# Fitting a nanobody to an ArsR family transcriptional regulator

A surface that mixes charged and greasy groups poses a chemical problem: a binder must cover the nonpolar parts without stranding a charge or a hydrogen-bonding group. The site on this target, an ArsR family transcriptional regulator from the Terrabacteria group, was such a surface, with acidic helix residues beside strands bearing both hydrophobic and charged side chains.

All structures and outcomes here were computed, and no affinity was measured.

Target sequence: MNNQVPSLKEVDRLIHEPSRSIILAILNVIPKADFLYLQRETDLTKGNLTIHLSKLEDAGYIQIEKTYLEKRLLTVCKITNKGRKAFKTYLEQLKQFIDDTK

Starting nanobody: QVQLQESGGGLVQPGGSLRLSCAASGFTFSDYNMRWYRQAPGEEREFVAFITKSGDTTNYADSVKGRFTISRDNGKNTLYLQMNSLKPEDTAVYFCVAQLGFDDWSWGQGTQVTVSS

Structure prediction before any mutation:
Amino acid sequence: MNNQVPSLKEVDRLIHEPSRSIILAILNVIPKADFLYLQRETDLTKGNLTIHLSKLEDAGYIQIEKTYLEKRLLTVCKITNKGRKAFKTYLEQLKQFIDDTK
Amino acid sequence: QVQLQESGGGLVQPGGSLRLSCAASGFTFSDYNMRWYRQAPGEEREFVAFITKSGDTTNYADSVKGRFTISRDNGKNTLYLQMNSLKPEDTAVYFCVAQLGFDDWSWGQGTQVTVSS
């Protein structure tokens, strides 16, 4: 029996997904990001980005807002306090996994 | 057809309280996150409060934190905003908002809240 097999079984599976982890990483350092910025940085289609953002908002990890720029309403995303905490926990679990695989 | 109808606005003195309600129909209310926005005279619409579809997570604009509470009753298809310790700067039309898609936002007609001595 292998008692020291590295494991990610306890990670947040909403966050442990390539697109959603990247979205949270971006929003952790960019206070507000519009859709076009996120699409360029993630290289996702409009449909796929929309689905991932919806899943993150449903979990309470991001907030999607209407805000004004030069009299135009824009849709922007920001990470919530709940999202920052969940992402920090996820990163700690990834670090442990990496350390365990050495 | 999506309908959002706000009620509960009115005239109140500073320090007073009001409770806004928003009756929702024409969509599955419990599937969607909900928001309150407000617009003061001569100002752009601004975010007030957010609640997830389950009600488990809320968020507020800094200007209303500790005074306003958003809530929902999915059994009654109703969104609420409890407003305490009201100030003259809270005077605005308050809008119930449903986000049905990323850019597909439905707005109610609004209810007037006026805080004046």

Numbering runs sequentially along each chain and follows no antibody scheme. Every substitution was made in the binder, and each round was compared with the best design so far.

## Round 1

The first substitution was N to W at position 59, in CDR2, where the asparagine hydrogen-bonded to target Q63. It was predicted to be tolerated, with no gain, so the starting design stayed. The tryptophan lay against target E57, G60 and Q63, but the hydrogen bond was gone and binder F47 no longer touched Q63. Gains and losses may have cancelled.

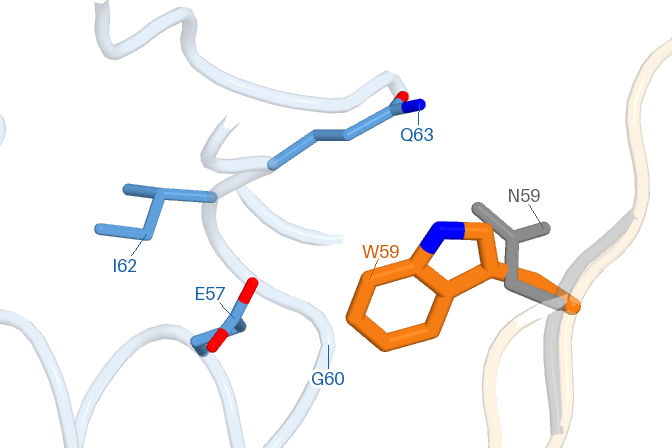
N to W at position 59 near target E57, G60 and Q63, with the old binder laid onto the new pose, the old side chain gray, the new one orange and target residues blue. These views use one predicted model apiece and draw its polar contacts as dashes; the text counts only contacts that most of the models share.

## Round 2

This round combined F to H at position 50, N to D at position 59 and F to Y at position 102. F50 had rested against target E57, N59 had bonded to Q63, and F102 in CDR3 had sat among F35, L53, I64, T75 and C77.

The variant ranked lower and was dropped. It could not be placed reliably on the target, and no single substitution could be blamed.

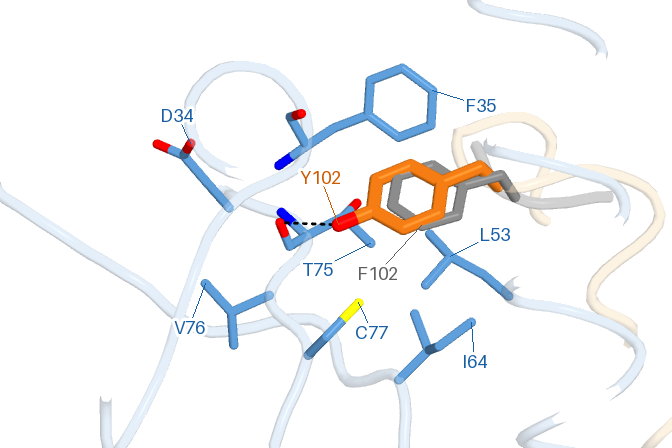
F to Y at position 102, with target F35, L53, I64 and T75.

## Round 3

Binder W105, in CDR3, lay across the target strand residues I64, E65 and K66. Substituting W to E at position 105 was predicted to be severely damaging, and left the binding pose uncertain. Glutamate might in principle pair with K66, but it probably could not replace the broad indole surface, and E65 may have repelled it.

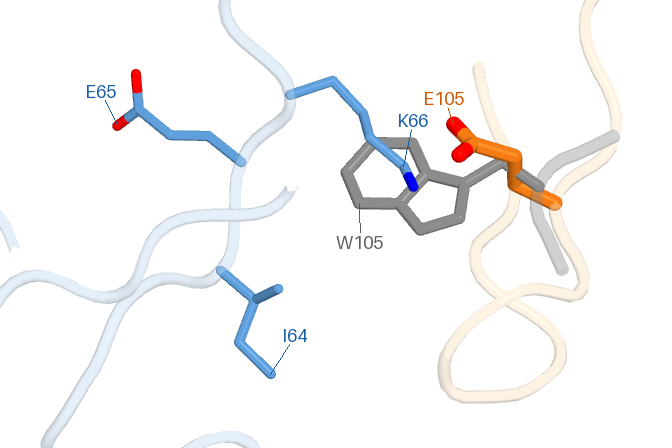
W to E at position 105, with target I64, E65 and K66.

## Round 4

Next came R to M at position 35, in CDR1. The arginine formed a salt bridge with target E57 and a hydrogen bond to the backbone of I64.

The design ranked far lower, with no dependable pose. Methionine is long and flexible but has neither a charge nor a side-chain donor, which suggested that arginine's polar tip mattered here.

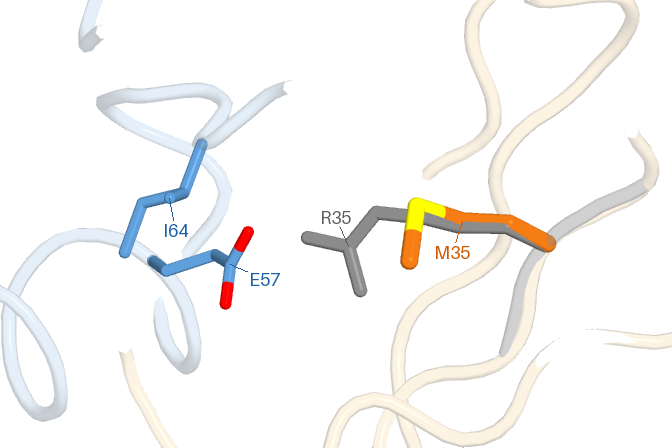
R to M at position 35, with the variant laid onto the earlier design's pose near target E57 and I64.

## Round 5

The substitutions were T to N at position 52, K to Y at position 53 and Q to A at position 99. T52 only grazed target E57 and D58, and Q99 only grazed E57 and I64, whereas K53 formed a salt bridge with D58.

Together they were predicted to be damaging, and the pose was unresolved. Losing the salt bridge was a plausible cause, though it was not tested alone.

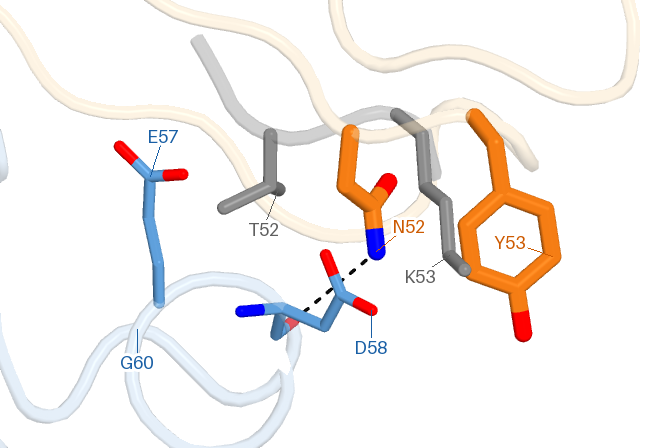
T to N at position 52 and K to Y at position 53, with target E57, D58 and G60.

## Round 6

Here T to V at position 52 joined T to E at position 57 and F to K at position 102. T52 lightly touched target E57 and D58, T57 lay against G60 and hydrogen-bonded to K82, and F102 occupied the hydrophobic patch around F35 and I64.

This combination ranked lower and gave no trustworthy pose. A lysine in a greasy patch or a glutamate near target D58 could each have been costly.

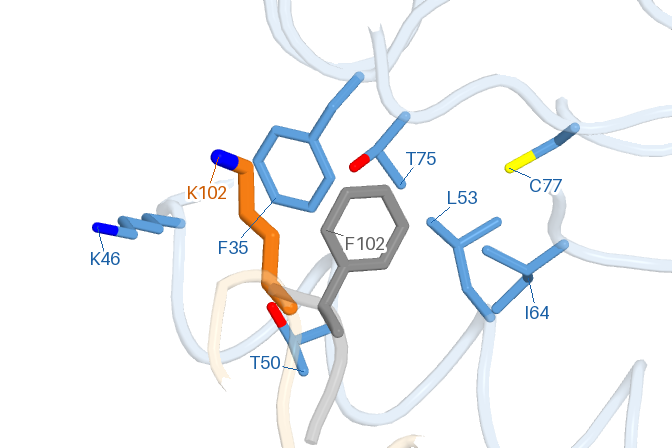
F to K at position 102, with target F35, K46, L53 and I64.

## Round 7

N to V at position 33 was tried with F to K at position 102 and W to F at position 105. N33 had hydrogen-bonded to target E57, F102 had covered the hydrophobic patch, and W105 had spanned I64 to K66.

The predicted damage was large, and the binder's placement was uncertain. The set removed a hydrogen-bonding group and much aromatic surface at once, so the causes could not be separated.

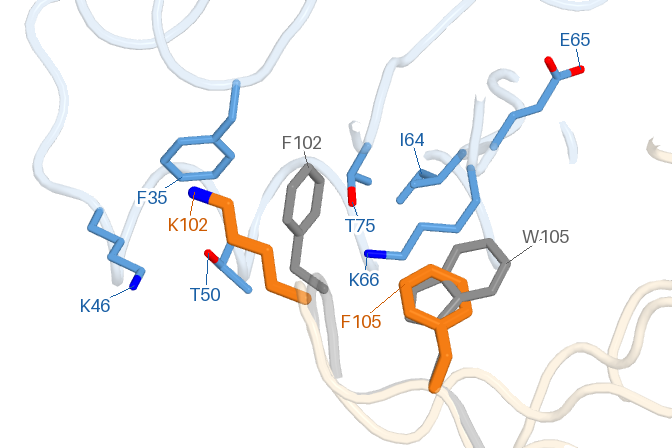
F to K at position 102 and W to F at position 105, with the variant laid onto the earlier design's pose near target F35, I64 and K66.

## Round 8

The CDR2 lysine paired with target D58 was changed alone, K to R at position 53. The variant ranked level with the starting design, which was retained. Arginine made the same salt bridge, so either positive side chain appeared to serve.

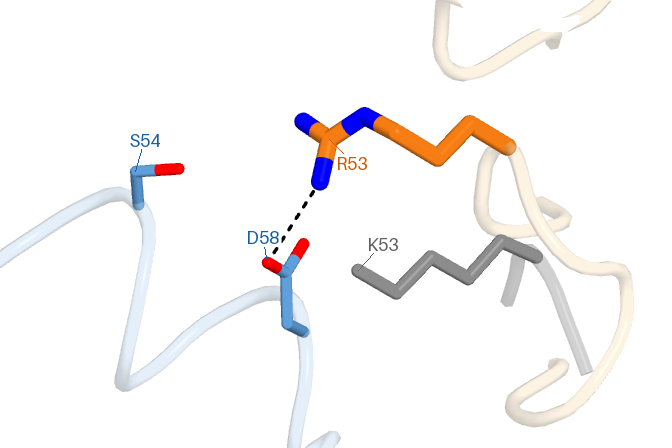
K to R at position 53, with target S54 and D58.

## Round 9

This round brought N to R at position 59, F to Y at position 102 and D to E at position 103. N59 had bonded to target Q63, F102 had sat in the hydrophobic patch, and D103 had formed a salt bridge with K66 and a hydrogen bond to T75.

The set was predicted to be advantageous and became the best design so far. R59 kept the bond to Q63 and also leaned against it, while binder F47 lost that contact. E103 preserved the aspartate's interactions. Y102 still touched F35 but traded the rest of the patch for K46, to which it hydrogen-bonded.

The credit belonged to the set. Y102 had also appeared in the lower-ranked variant of round 2, showing how little a combination reveals about one member.

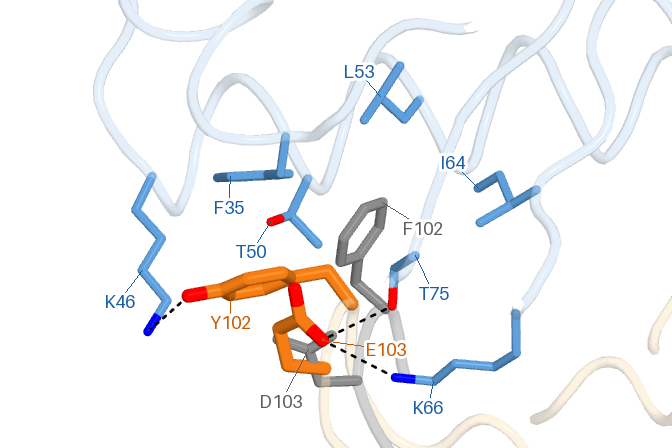
F to Y at position 102 and D to E at position 103, with target F35, K46, K66 and T75.

## Round 10

In CDR2, the phenylalanine resting against target E57 underwent the substitution F to T at position 50. The result ranked lower, without a reliable pose, and was discarded. Threonine was probably too short to cover the glutamate's carbon chain as the ring had.

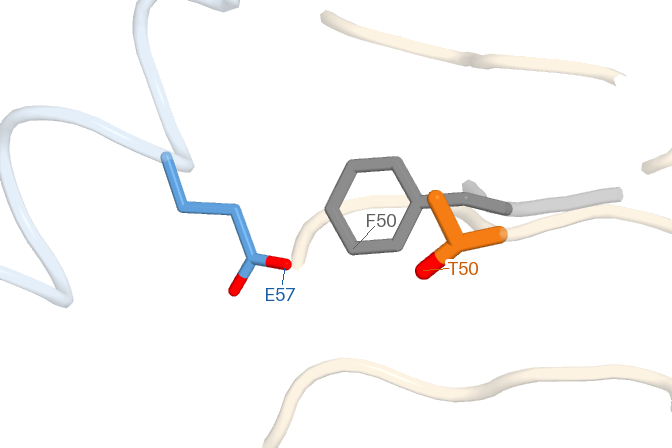
F to T at position 50, with target E57.

## Round 11

The substitutions were R to Y at position 35, T to N at position 57 and R to V at position 59. R35 had engaged target E57 and the I64 backbone, T57 now only brushed D58 and G60, and R59 had bonded to Q63.

The trio was predicted to be highly damaging, and no clear pose emerged. Given round 4, losing R35 was the likeliest cause, although the others may have contributed.

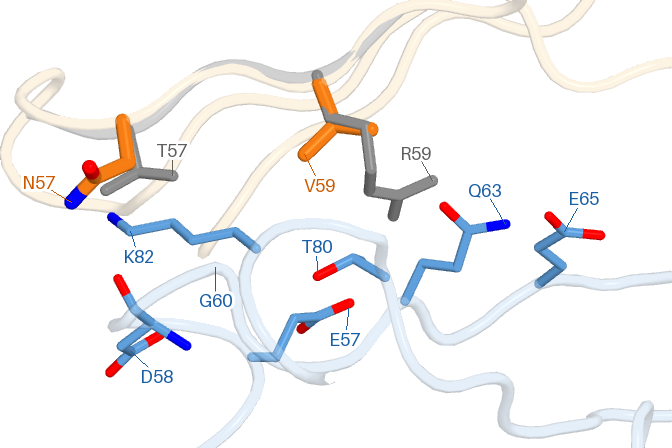
R to V at position 59 and T to N at position 57, with the variant laid onto the earlier design's pose near target D58, G60 and Q63.

## Round 12

Binder Q99, in CDR3, made only faint contact with target E57 and I64. With Q to Y at position 99, the design ranked far higher and became the best design so far.

The tyrosine settled against target I64 and T75. Nearby, the backbone of binder Y102 gained a hydrogen bond to T50, and W105 both touched and hydrogen-bonded to T75, although R59 lost its bond to Q63. The ring likely filled underused space and helped seat the rest of the loop.

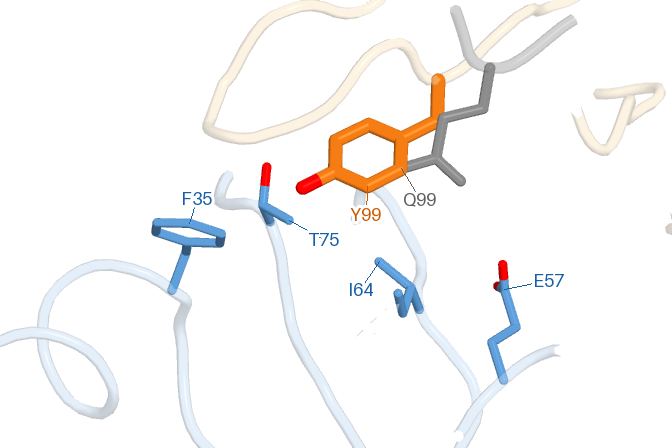
Q to Y at position 99, with target F35, E57, I64 and T75.

## Round 13

The substitution E to Q at position 103 neutralized a side chain that formed a salt bridge with target K66 and a hydrogen bond to T75. It was predicted to be tolerated but was not carried forward. Glutamine kept only the T75 bond, suggesting that the salt bridge added little, perhaps because water competed for the charges.

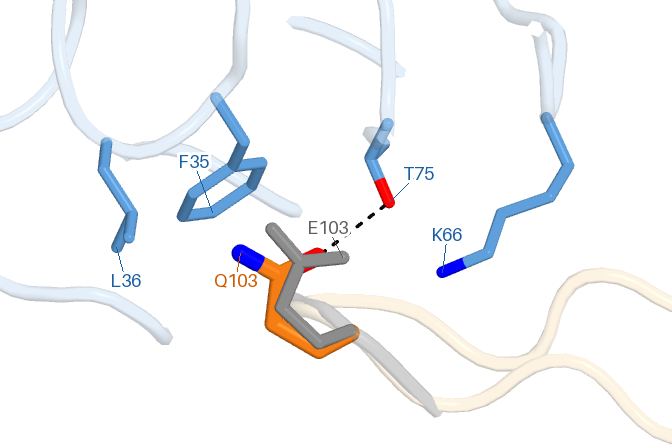
E to Q at position 103, with target K66 and T75.

## Round 14

By now binder T57 merely skimmed target D58. The substitution T to L at position 57 ranked higher and was adopted as the best design so far. Leucine lightly touched D58, A59 and G60. It may have offered some nonpolar cover at the end of the helix, but such faint contacts did not really explain the gain.

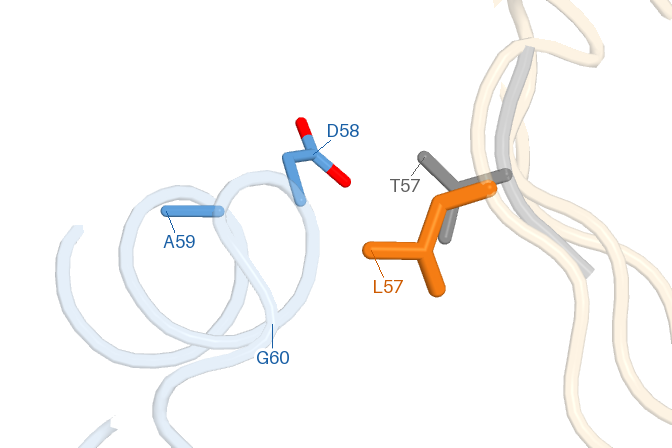
T to L at position 57, with target D58, A59 and G60.

## Round 15

Y to Q at position 99 restored the original residue in place of the ring lying against target I64 and T75. The variant ranked far lower and was rejected.

Glutamine again only grazed E57 and I64. Binder Y102 lost its backbone bond to T50 and W105 lost its hold on T75, while Y37 regained contact with K66. This mirror image of round 12 supported the idea that the ring organized its neighbors.

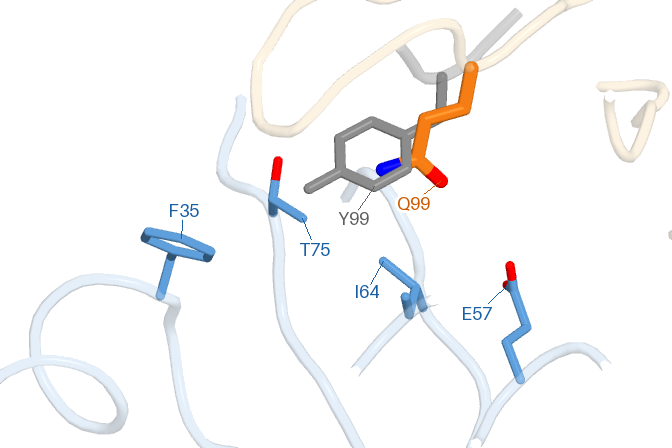
Y to Q at position 99, with target F35, E57, I64 and T75.

## Round 16

The same tyrosine, against target I64 and T75, was next substituted Y to P at position 99. This was predicted to be strongly damaging. Proline made no lasting target contact, and the neighboring interactions shifted as in round 15. A compact, rigid ring apparently could not stand in for one that reached the target.

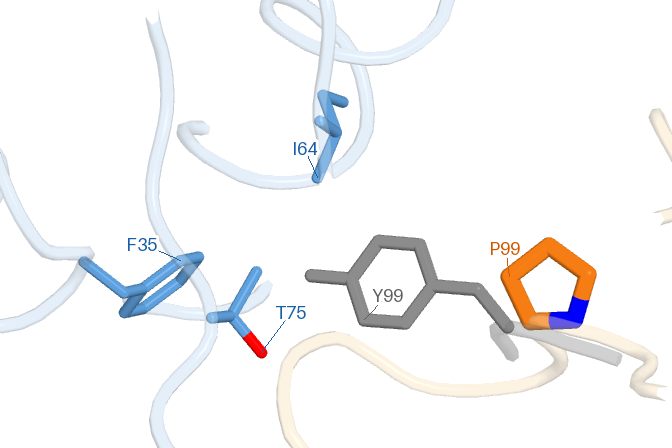
Y to P at position 99, with target F35, I64 and T75.

## Round 17

In the best design so far, binder R59 lay against target Q63 and formed a salt bridge with E65. The substitution R to T at position 59 left the ranking about unchanged, so arginine stayed. Threonine scarcely reached Q63 and made no salt bridge. Together with round 1, this suggested a permissive position whose contacts counted for little.

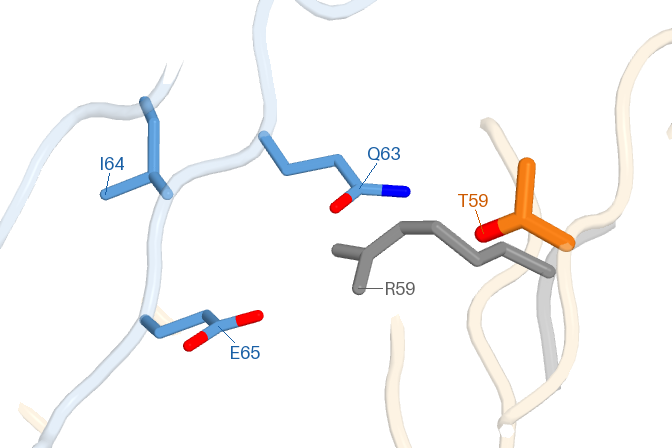
R to T at position 59, with target Q63, I64 and E65.

## Round 18

W to Y at position 105 exchanged one aromatic residue for another. The tryptophan had covered target I64, E65, K66 and T75 and hydrogen-bonded to T75.

The design ranked far lower and was set aside. Tyrosine touched only K66, and binder E103 lost its links to K66 and T75, though Y102 picked up contact with L36. The position seemed to need the indole's size and hydrogen-bond geometry, beyond aromatic character alone.

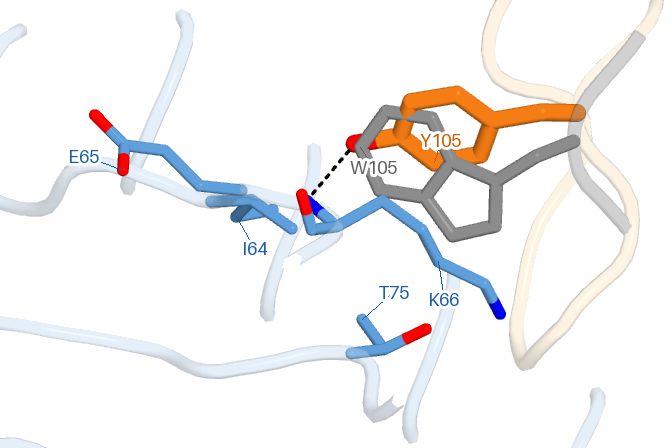
W to Y at position 105, with target I64, E65, K66 and T75.

## Round 19

Y to W at position 99 enlarged the ring that rested against target I64 and T75. The change was predicted to be tolerated without improving the ranking, and tyrosine was kept. Tryptophan additionally reached F35, T50 and L53. Either large aromatic appeared to fill the space adequately, and the contacts did not reveal why wider coverage brought no benefit.

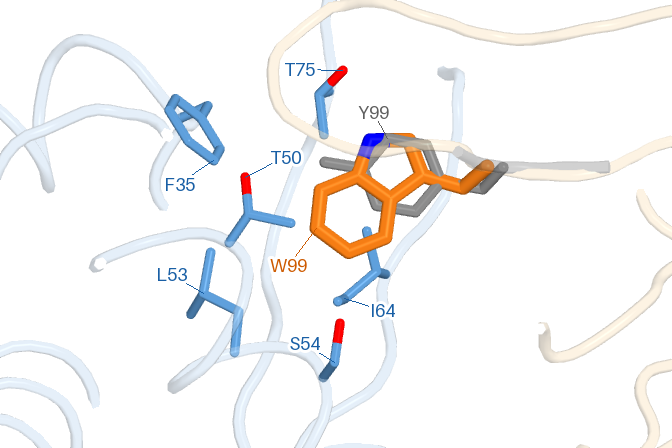
Y to W at position 99, with target F35, T50, L53, I64 and T75.

## The resulting design

The overall best design came from round 14 and carried L57, R59, Y99, Y102 and E103. It ranked far higher than the start and had a confidently predicted interface, though whether it really binds is unknown.

Final nanobody: QVQLQESGGGLVQPGGSLRLSCAASGFTFSDYNMRWYRQAPGEEREFVAFITKSGDLTRYADSVKGRFTISRDNGKNTLYLQMNSLKPEDTAVYFCVAYLGYEDWSWGQGTQVTVSS

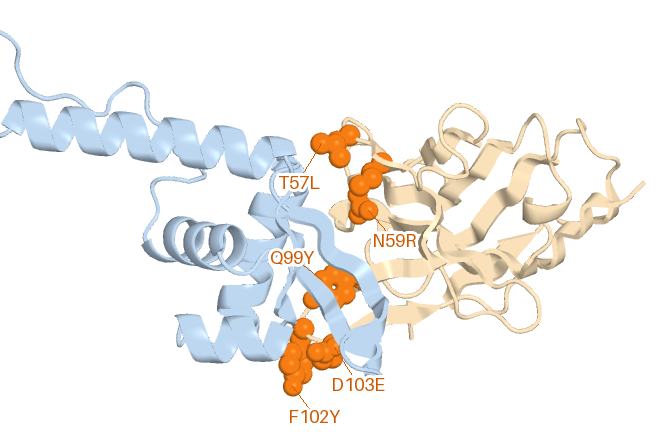
The whole final complex, with the target pale blue, the binder pale orange and the side chains that differ from the start as orange spheres.

## What the predictions favor

Over target I64 and T75, the predictions favored large aromatics in CDR3: tyrosine or tryptophan at binder position 99, and tryptophan at 105. Y102 covered target F35 and K46, though its own contribution was never isolated. Framework Y37, E44 and W107 also contacted the target at K66 or Y68 but went untested.

At the acidic helix, the predictions favored arginine at binder position 35 and phenylalanine at 50, both meeting target E57. Lysine or arginine at 53 paired equally well with D58, and N33 hydrogen-bonded to both acids. Leucine was preferred to threonine at 57. Position 59 was permissive, and 103 kept its bond to target T75 with or without a charge.

The predictions argued against removing R35, shrinking F50, replacing W105 even with tyrosine, or putting glutamine or proline at 99. Lysine at 102 appeared only in lower-ranked combinations, which made it suspect without proving it harmful.